# Designing a minibinder against a CarD-like protein from Lachnospiraceae

The target is a CarD-like/TRCF RNAP-interacting domain-containing protein from Lachnospiraceae. The site combines an exposed β-strand with nearby loops, and the binder is a 70-residue miniprotein with two helices and a short strand.

Target sequence: MYNVNDVVVHENGGVYRVAAIGKPDFVNGPETYYTLRSVGNEESTIYVKLNNDKVYMRPVMSRKEAKEYLEQLPEMTAEYEANNKERERLSRQILKSCEVSQYLKLMKAILLEQDRKKKNGKKLNCSDEKNLQRAEKMLISEFAVVFNITVEKARSSVFEAVFDKEMDA

Starting binder: GLEAMTLAELEARIADTERRVWELSERGEESGELRRLMAEFFEAQRLAARHLGEDPGAETLVIRQPRRAQ

A model of the two together, with the target as the first chain:
Amino acid sequence: MYNVNDVVVHENGGVYRVAAIGKPDFVNGPETYYTLRSVGNEESTIYVKLNNDKVYMRPVMSRKEAKEYLEQLPEMTAEYEANNKERERLSRQILKSCEVSQYLKLMKAILLEQDRKKKNGKKLNCSDEKNLQRAEKMLISEFAVVFNITVEKARSSVFEAVFDKEMDA
Amino acid sequence: GLEAMTLAELEARIADTERRVWELSERGEESGELRRLMAEFFEAQRLAARHLGEDPGAETLVIRQPRRAQ
Repeated sequence: MYNVNDVVVHENGGVYRVAAIGKPDFVNGPETYYTLRSVGNEESTIYVKLNNDKVYMRPVMSRKEAKEYLEQLPEMTAEYEANNKERERLSRQILKSCEVSQYLKLMKAILLEQDRKKKNGKKLNCSDEKNLQRAEKMLISEFAVVFNITVEKARSSVFEAVFDKEMDA
Repeated sequence: GLEAMTLAELEARIADTERRVWELSERGEESGELRRLMAEFFEAQRLAARHLGEDPGAETLVIRQPRRAQ
């Protein structure tokens, strides 16, 4: 299904490059695994069984899709649910999905809320900060890989699109 | 062996083994020693999970590891 050097998103929200396919020396049993190494600044390795219907993985989005998402982002509707318990429930559901469009809406909603709170001398609650960090990490890592740019450049592009800073001059 | 350890002993072994895997990985260490440490790490994690009434399965195995020098 995947080849060495393919880049995938795992259901844990991490973005990984396939480093090897085979039986790890340290695993008992006959099963074959993908050896996946994190991209970006995270330094982790995961091993995922081949032909596994219990673990969700997807390829990273195409370059065309990534460009379209960045172009859509300034006009993307992103609602911030006011009820804290319901917002946390929806956030968990979105983060488990690993879907780019849902992650973008979640990230944008929280970033706009953070900006509004900052202008009023307030800050995000801890739950929102954690969910924002998770969404940003996956999205920024994925955009960086897809466009073959640094994480810093990818972050700048995403944040400019969310806040539409070039049009707010 | 690991099977005779308490949960506290297993947790200490997991932490020590992961640290040693990190150190060997940074040096580009020979795969034999690294392989043995990784096997110990995942076995200790599996046994610790059983003490807690959990079943982590072997579908996804996770470890902190530095990238080799670029």

Initially, binder residues 60 to 63 pair with the target strand around T45 to Y47, while the binder's second helix rests against the target loop carrying F26. All structures and outcomes here are model predictions, with no experimental testing behind them. Each mutant is compared with the working design, meaning the best one so far.

## F to T at position 42 and L to F at position 61

This mutant ranks far worse and is dropped. In the starting binder, F42 on the second helix packs against target F26, and L61 on the strand both touches target Y47 and hydrogen-bonds to its backbone. The mutant has no reliable docked structure. Threonine offers less hydrophobic surface and phenylalanine may crowd the strand, but their effects cannot be separated.

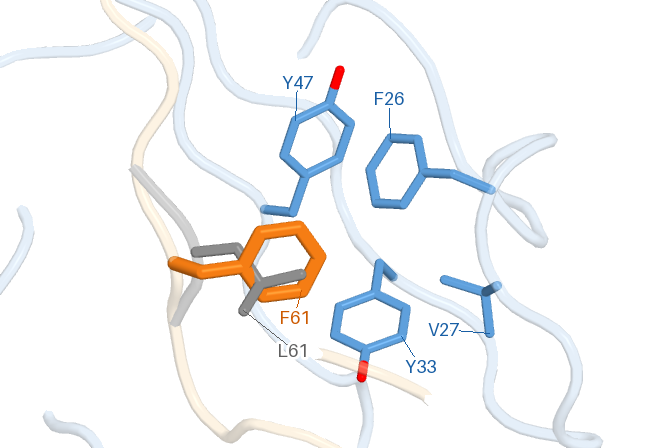
L to F at binder position 61 near target F26, V27, Y33 and Y47, with the old side chain gray, the new one orange and target residues blue. In every panel, a dashed line is a polar contact in that particular model; some don't hold up in repeat predictions, and the text doesn't count them.

## E to D at position 30 and Q to K at position 65

The pair underperforms in silico, so the starting design stays. Binder E30 lies in a loop without steady target contact. Binder Q65, just past the strand, hydrogen-bonds to target T45 and pairs its backbone with target E43. Losing the T45 bond could matter, although the model cannot place the mutant firmly enough to show this.

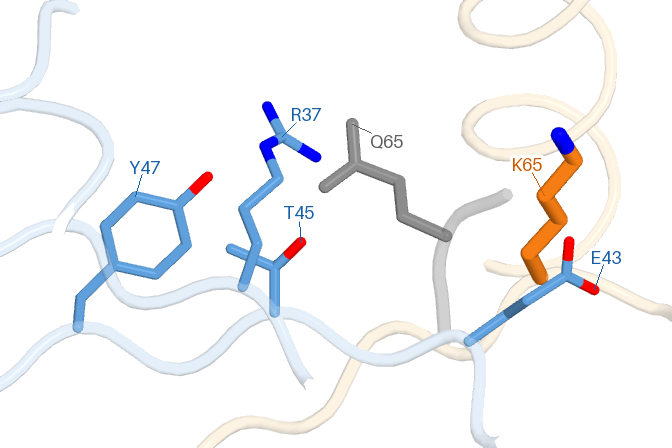
Q to K at binder position 65, overlaid on the earlier design's pose, near target R37, E43, T45 and Y47.

## F to W at position 42 and E to L at position 59

These mutations rank about level with the working design and are not kept. The larger tryptophan extends the binder's reach from target F26 to V27, Y33 and Y47. Meanwhile, leucine in the loop before the binder's strand gives up the salt bridge to target K49 and the packing on K54, and only grazes Y47. The gain and loss may cancel.

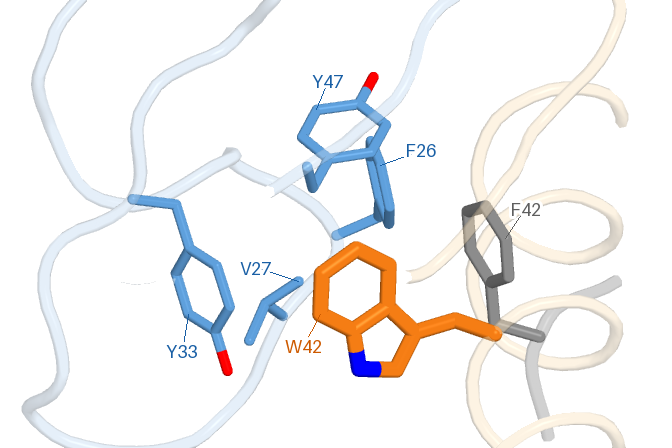
F to W at binder position 42, with target F26, V27, Y33 and Y47.

## G to A at position 53

The modelled interface improves, and this mutant becomes the working design. The glycine, late in the second helix, has no steady target contact, whereas alanine's methyl group packs on target V27.

The binder also shifts. Its R46 and A49 now pack on target F26, and its R50 hydrogen-bonds to that residue's backbone. Binder W22, R35 and M38 lose their contacts with target E43, D25 and F26, respectively. Alanine favors helices more than glycine does, so it may steady this end of the helix as well as add hydrophobic contact.

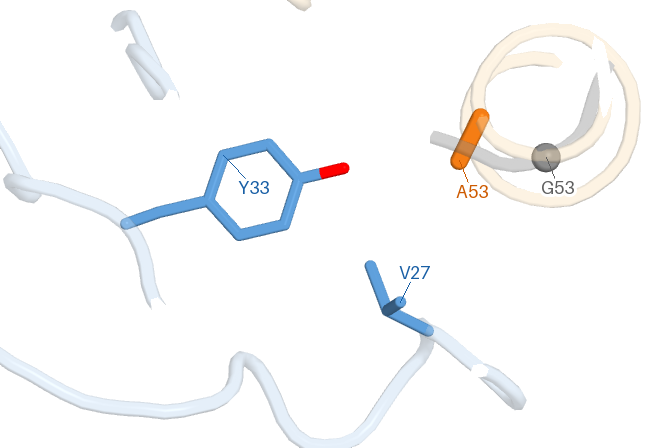
G to A at binder position 53 near target V27 and Y33, with the old binder overlaid on the new pose.

## A to G at position 53 and Q to K at position 65

A much weaker binder is expected, and the working design stands. Glycine removes the methyl group touching target V27, while lysine replaces a glutamine that packs on target E43 and pairs with its backbone. No dependable pose emerges. Undoing the helpful alanine probably contributes, though the lysine may too.

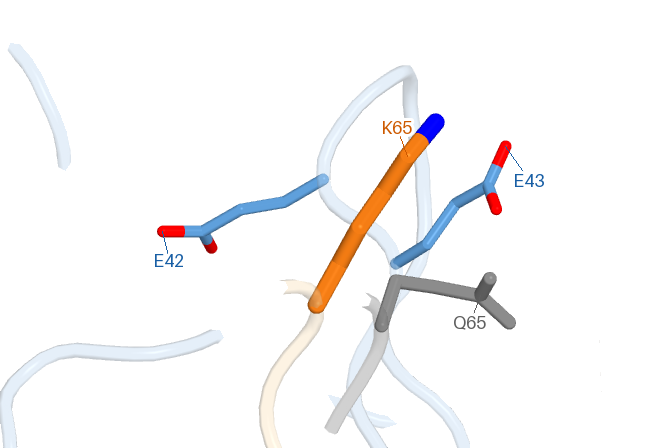
Q to K at binder position 65, beside target E42 and E43.

## E to D at position 30

Alone, this mutation leaves the ranking essentially unchanged and is not adopted. Neither acidic residue makes steady target contact from this binder loop. That casts suspicion on K65 in the earlier pairing, although that mutant was built on a design with a different pose.

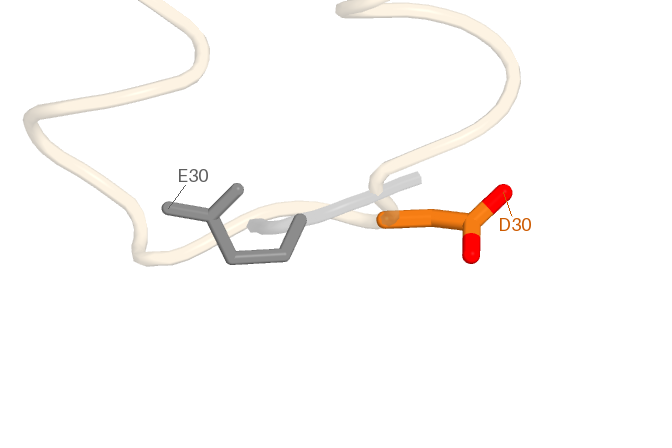
E to D at binder position 30, with no target residue close enough to draw.

## L to V at position 61 and R to Q at position 64

The modelled interface deteriorates sharply, so both mutations are discarded. On the binder's strand, L61 now packs between target Y33 and Y47, while R64 only brushes target E43 and S44. The mutant's placement is uncertain. Valine may be too short to reach the tyrosines, and glutamine removes a positive charge near an acidic residue, so either could be responsible.

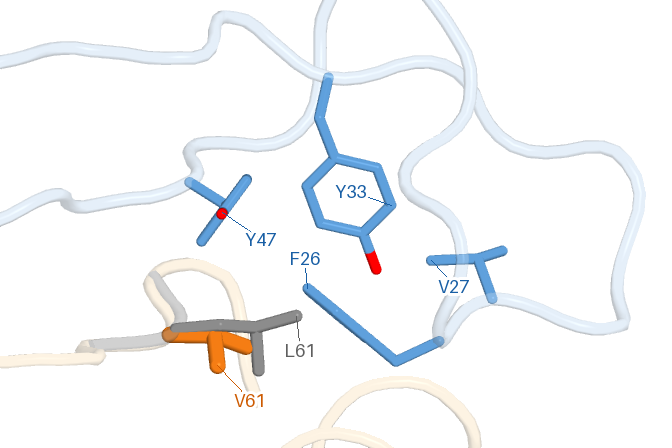
L to V at binder position 61, with target F26, V27, Y33 and Y47.

## R to E at position 64

This charge reversal ranks worse and is not kept. The glutamate packs on target S44, which the arginine only skims, but it also brings negative charge near target E43. Repulsion is a plausible explanation, and a preference for positive charge here would also fit the preceding mutant.

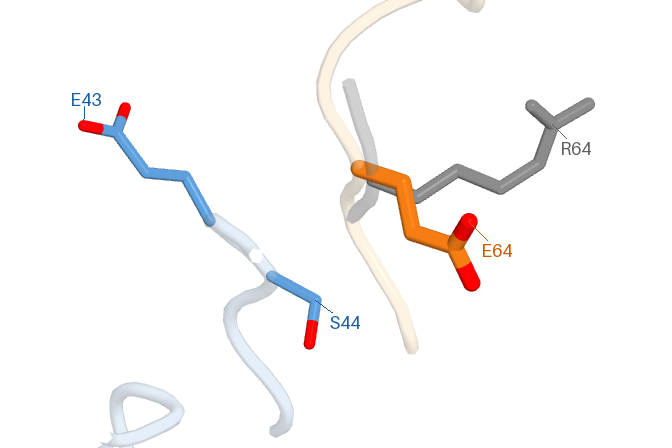
R to E at binder position 64, next to target E43 and S44.

## R to N at position 50

The mutant is predicted to bind more weakly, so arginine stays. From the second helix, binder R50 hydrogen-bonds to the backbone of target F26 and packs on F26 and N28. The shorter asparagine engages only N28, through packing and a backbone hydrogen bond.

Binder T60 also loses target V48, and binder Q65 loses its backbone bond to target E43. Arginine's reach may therefore help seat the whole binder.

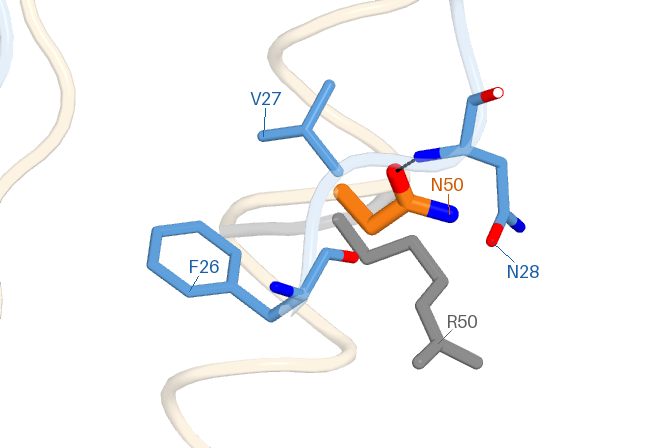
R to N at binder position 50, with target F26, V27 and N28.

## A to V at position 49 and I to M at position 63

Together these underperform in silico and are dropped. Their own contacts are preserved: binder position 49 still packs on target F26, and position 63 still bonds to the backbone of target T45 and packs on Y47.

The neighbors change, however. Binder R46 loses its packing on target F26, R50 loses its hydrogen bond there, and A53 moves from target V27 to F26. The bulkier valine may nudge the helix, but methionine could share the blame.

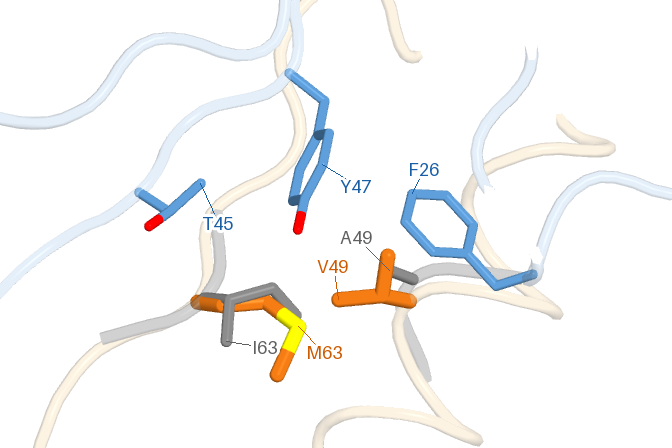
I to M at binder position 63 and A to V at position 49, with target F26, T45 and Y47.

## R to K at position 46 and Q to K at position 65

This combination outperforms the working design in silico, and both lysines are carried forward. On the helix, binder K46 keeps the packing on target F26 but lacks arginine's salt bridge to D25. Binder K65 keeps the backbone bond and packing with target E43 and adds a hydrogen bond to the backbone of N41.

Positive charge should suit the nearby target E42 and E43. Yet K65 also appears in two earlier mutants that rank worse, so any benefit seems to depend on context, and neither lysine can take sole credit.

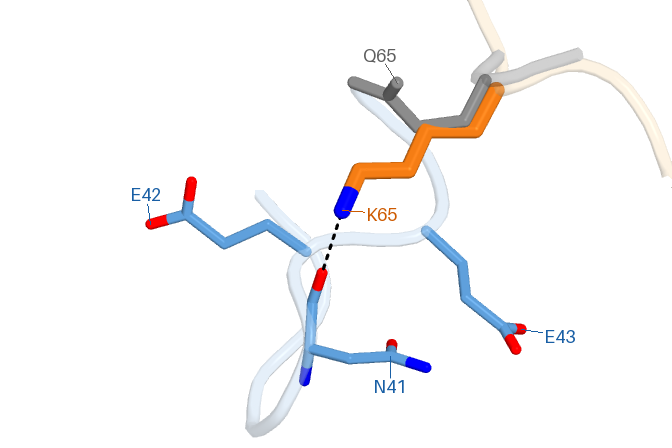
Q to K at binder position 65, near target N41, E42 and E43.

## L to F at position 61 and I to T at position 63

The ranking falls steeply, and neither mutation is retained. Binder L61 and I63 both pack on target Y47 while their backbones pair with the target strand. With a bulky ring at one position and a small polar group at the other, the model finds no convincing pose. Disruption of this hydrophobic face is a likely cause.

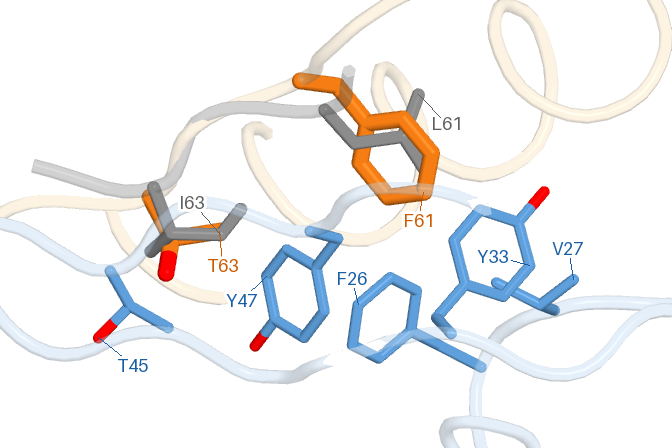
L to F at binder position 61 and I to T at position 63, with target F26, V27, Y33, T45 and Y47.

## V to T at position 62

This mutant is expected to be a far weaker binder and is set aside. The valine, in the middle of the binder's strand, packs on target I46. Threonine keeps that contact and adds packing and a hydrogen bond with target H10, but the pose shifts. Binder A53 leaves target V27, and binder R64 leaves S44.

The two side chains have nearly the same shape, which suggests that polarity is the problem. An extra hydrogen bond need not repay the cost of burying a hydroxyl group.

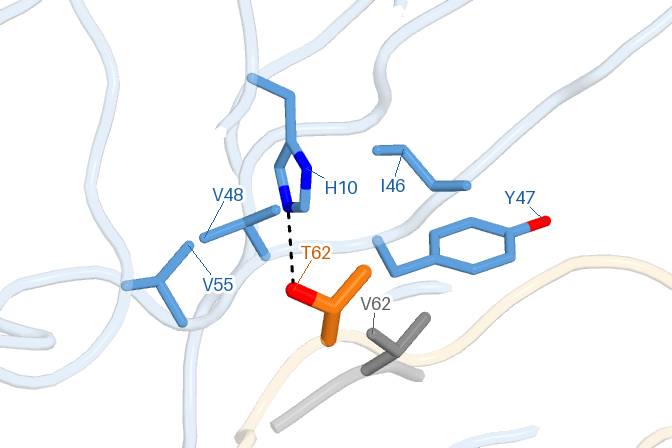
V to T at binder position 62 near target H10, I46, Y47, V48 and V55, with the old binder overlaid on the new pose.

## A to M at position 53 and V to Q at position 62

The pair ranks far worse, leaving the working design unchanged. Methionine reaches beyond target V27 to F26 and Y33, and glutamine touches target S44 as well as I46. However, binder R50 loses target N28, and binder L61 loses Y33. Methionine may displace its neighbors, while glutamine again puts a polar group against I46.

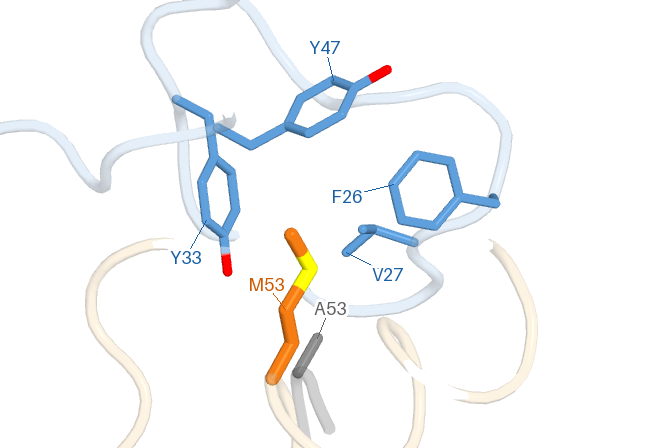
A to M at binder position 53, with target F26, V27, Y33 and Y47.

## L to I at position 61

In silico performance is about the same, so leucine stays. Isoleucine preserves the backbone bond and packing with target Y47, and trades Y33 for F26.

Elsewhere, binder A53 gains target F26, and binder E59 gains a backbone hydrogen bond to target N52 but approaches the like-charged E11. Binder K46 loses its packing on target F26, while R50 loses its bond to F26 and its packing on N28. Those helix contacts can evidently be traded for others.

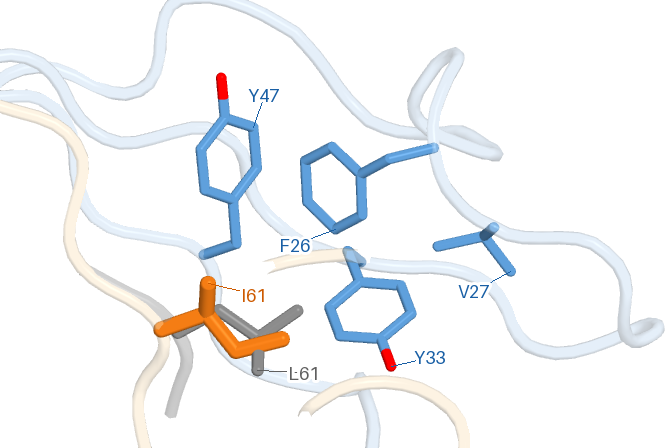
L to I at binder position 61, with target F26, V27, Y33 and Y47.

## K to V at position 46 and A to I at position 53

These mutations underperform by a wide margin and are discarded. Binder K46 and A53 pack on target F26 and V27, respectively, and replacing them leaves no trustworthy pose. Both new residues are β-branched, which suits a helix less well, and isoleucine may be too large for alanine's space.

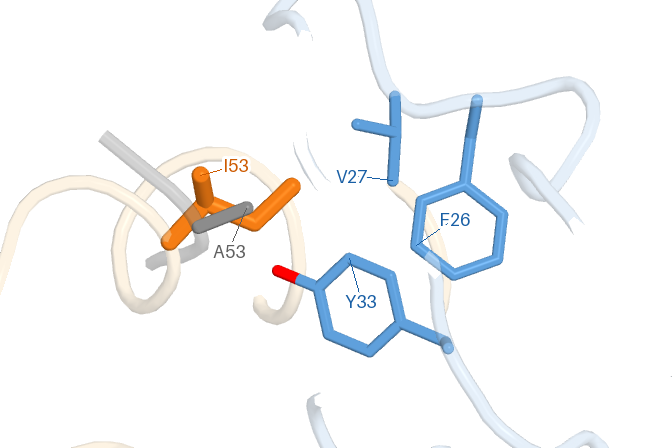
A to I at binder position 53, near target F26, V27 and Y33.

## P to Y at position 56 and E to D at position 59

A stronger binder is expected, and this becomes the working design. Binder P56, at the end of the helix, grazes target K49, while the tyrosine makes no steady contact. Binder D59 loses glutamate's backbone bond to target K49, keeps its packing on K54 and V55, and adds N52. Binder A53 also loses target V27.

These contacts do not clearly explain the gain. Removing proline might relax the connection between helix and strand.

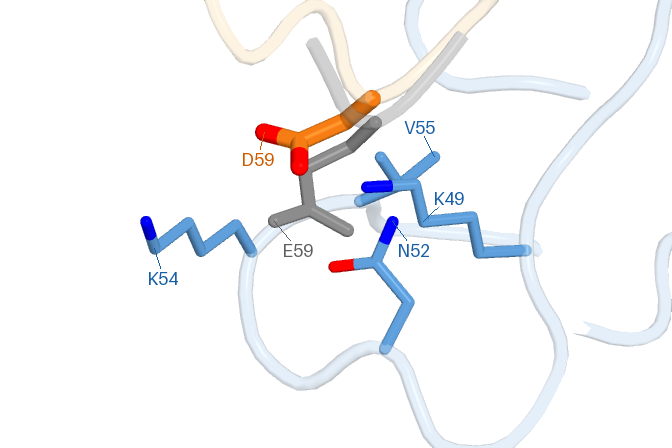
E to D at binder position 59, with target K49, N52, K54 and V55.

## A to N at position 58 and D to E at position 59

The ranking holds roughly steady, and neither mutation is adopted. Alanine and asparagine alike make only glancing contact with target K49 from the binder's loop. Glutamate recovers the backbone bond to K49 and gives up target N52, while binder K65 regains its bond to target N41. Either acid seems acceptable at position 59, hinting that position 56 matters in the preceding gain, though no mutant isolates it.

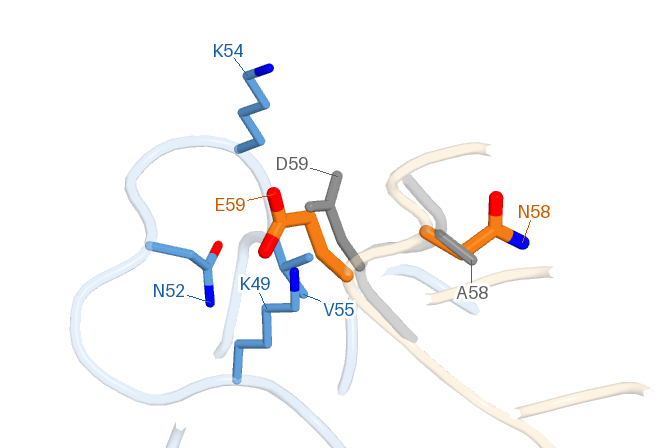
D to E at binder position 59 and A to N at position 58, with target K49, N52, K54 and V55.

## The resulting design

The best design carries R to K at position 46, G to A at position 53, P to Y at position 56, E to D at position 59 and Q to K at position 65. It ranks far better than the start, and its interface is predicted with confidence.

Final binder: GLEAMTLAELEARIADTERRVWELSERGEESGELRRLMAEFFEAQKLAARHLAEDYGADTLVIRKPRRAQ

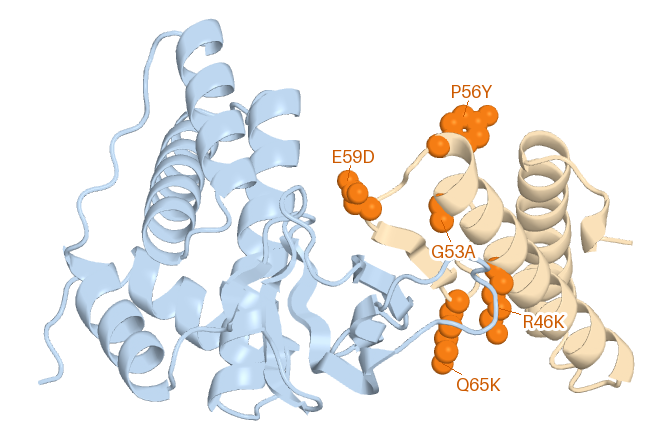
The final complex, with the target pale blue, the binder pale orange and side chains that differ from the start as orange spheres.

## What this target wants from a binder

The predictions favor a binder strand whose backbone pairs with target E43, T45 and Y47. Binder T60 hydrogen-bonds to target H10 and packs on I46 and V48. Position 61 suits leucine or isoleucine against target Y47, with I63 alongside, and position 62 favors nonpolar valine against target I46. Positive charge is preferred over negative at binder position 64. Lysine at 65 works in combination with K46, and either acidic residue fits at 59, near target K54.

On the helix, the models favor binder K46 and A49 against target F26, a long R50 reaching the F26 backbone and N28, and a small alanine at 53. Binder E54 adds a hydrogen bond to target N28, though it is never varied.

The clearest changes to avoid are threonine at binder position 62, glutamate at 64, asparagine at 50 and glycine at 53. Phenylalanine or valine at 61, polar residues at 63 and larger residues at 49 or 53 also look unfavorable, but that evidence comes only from paired mutations.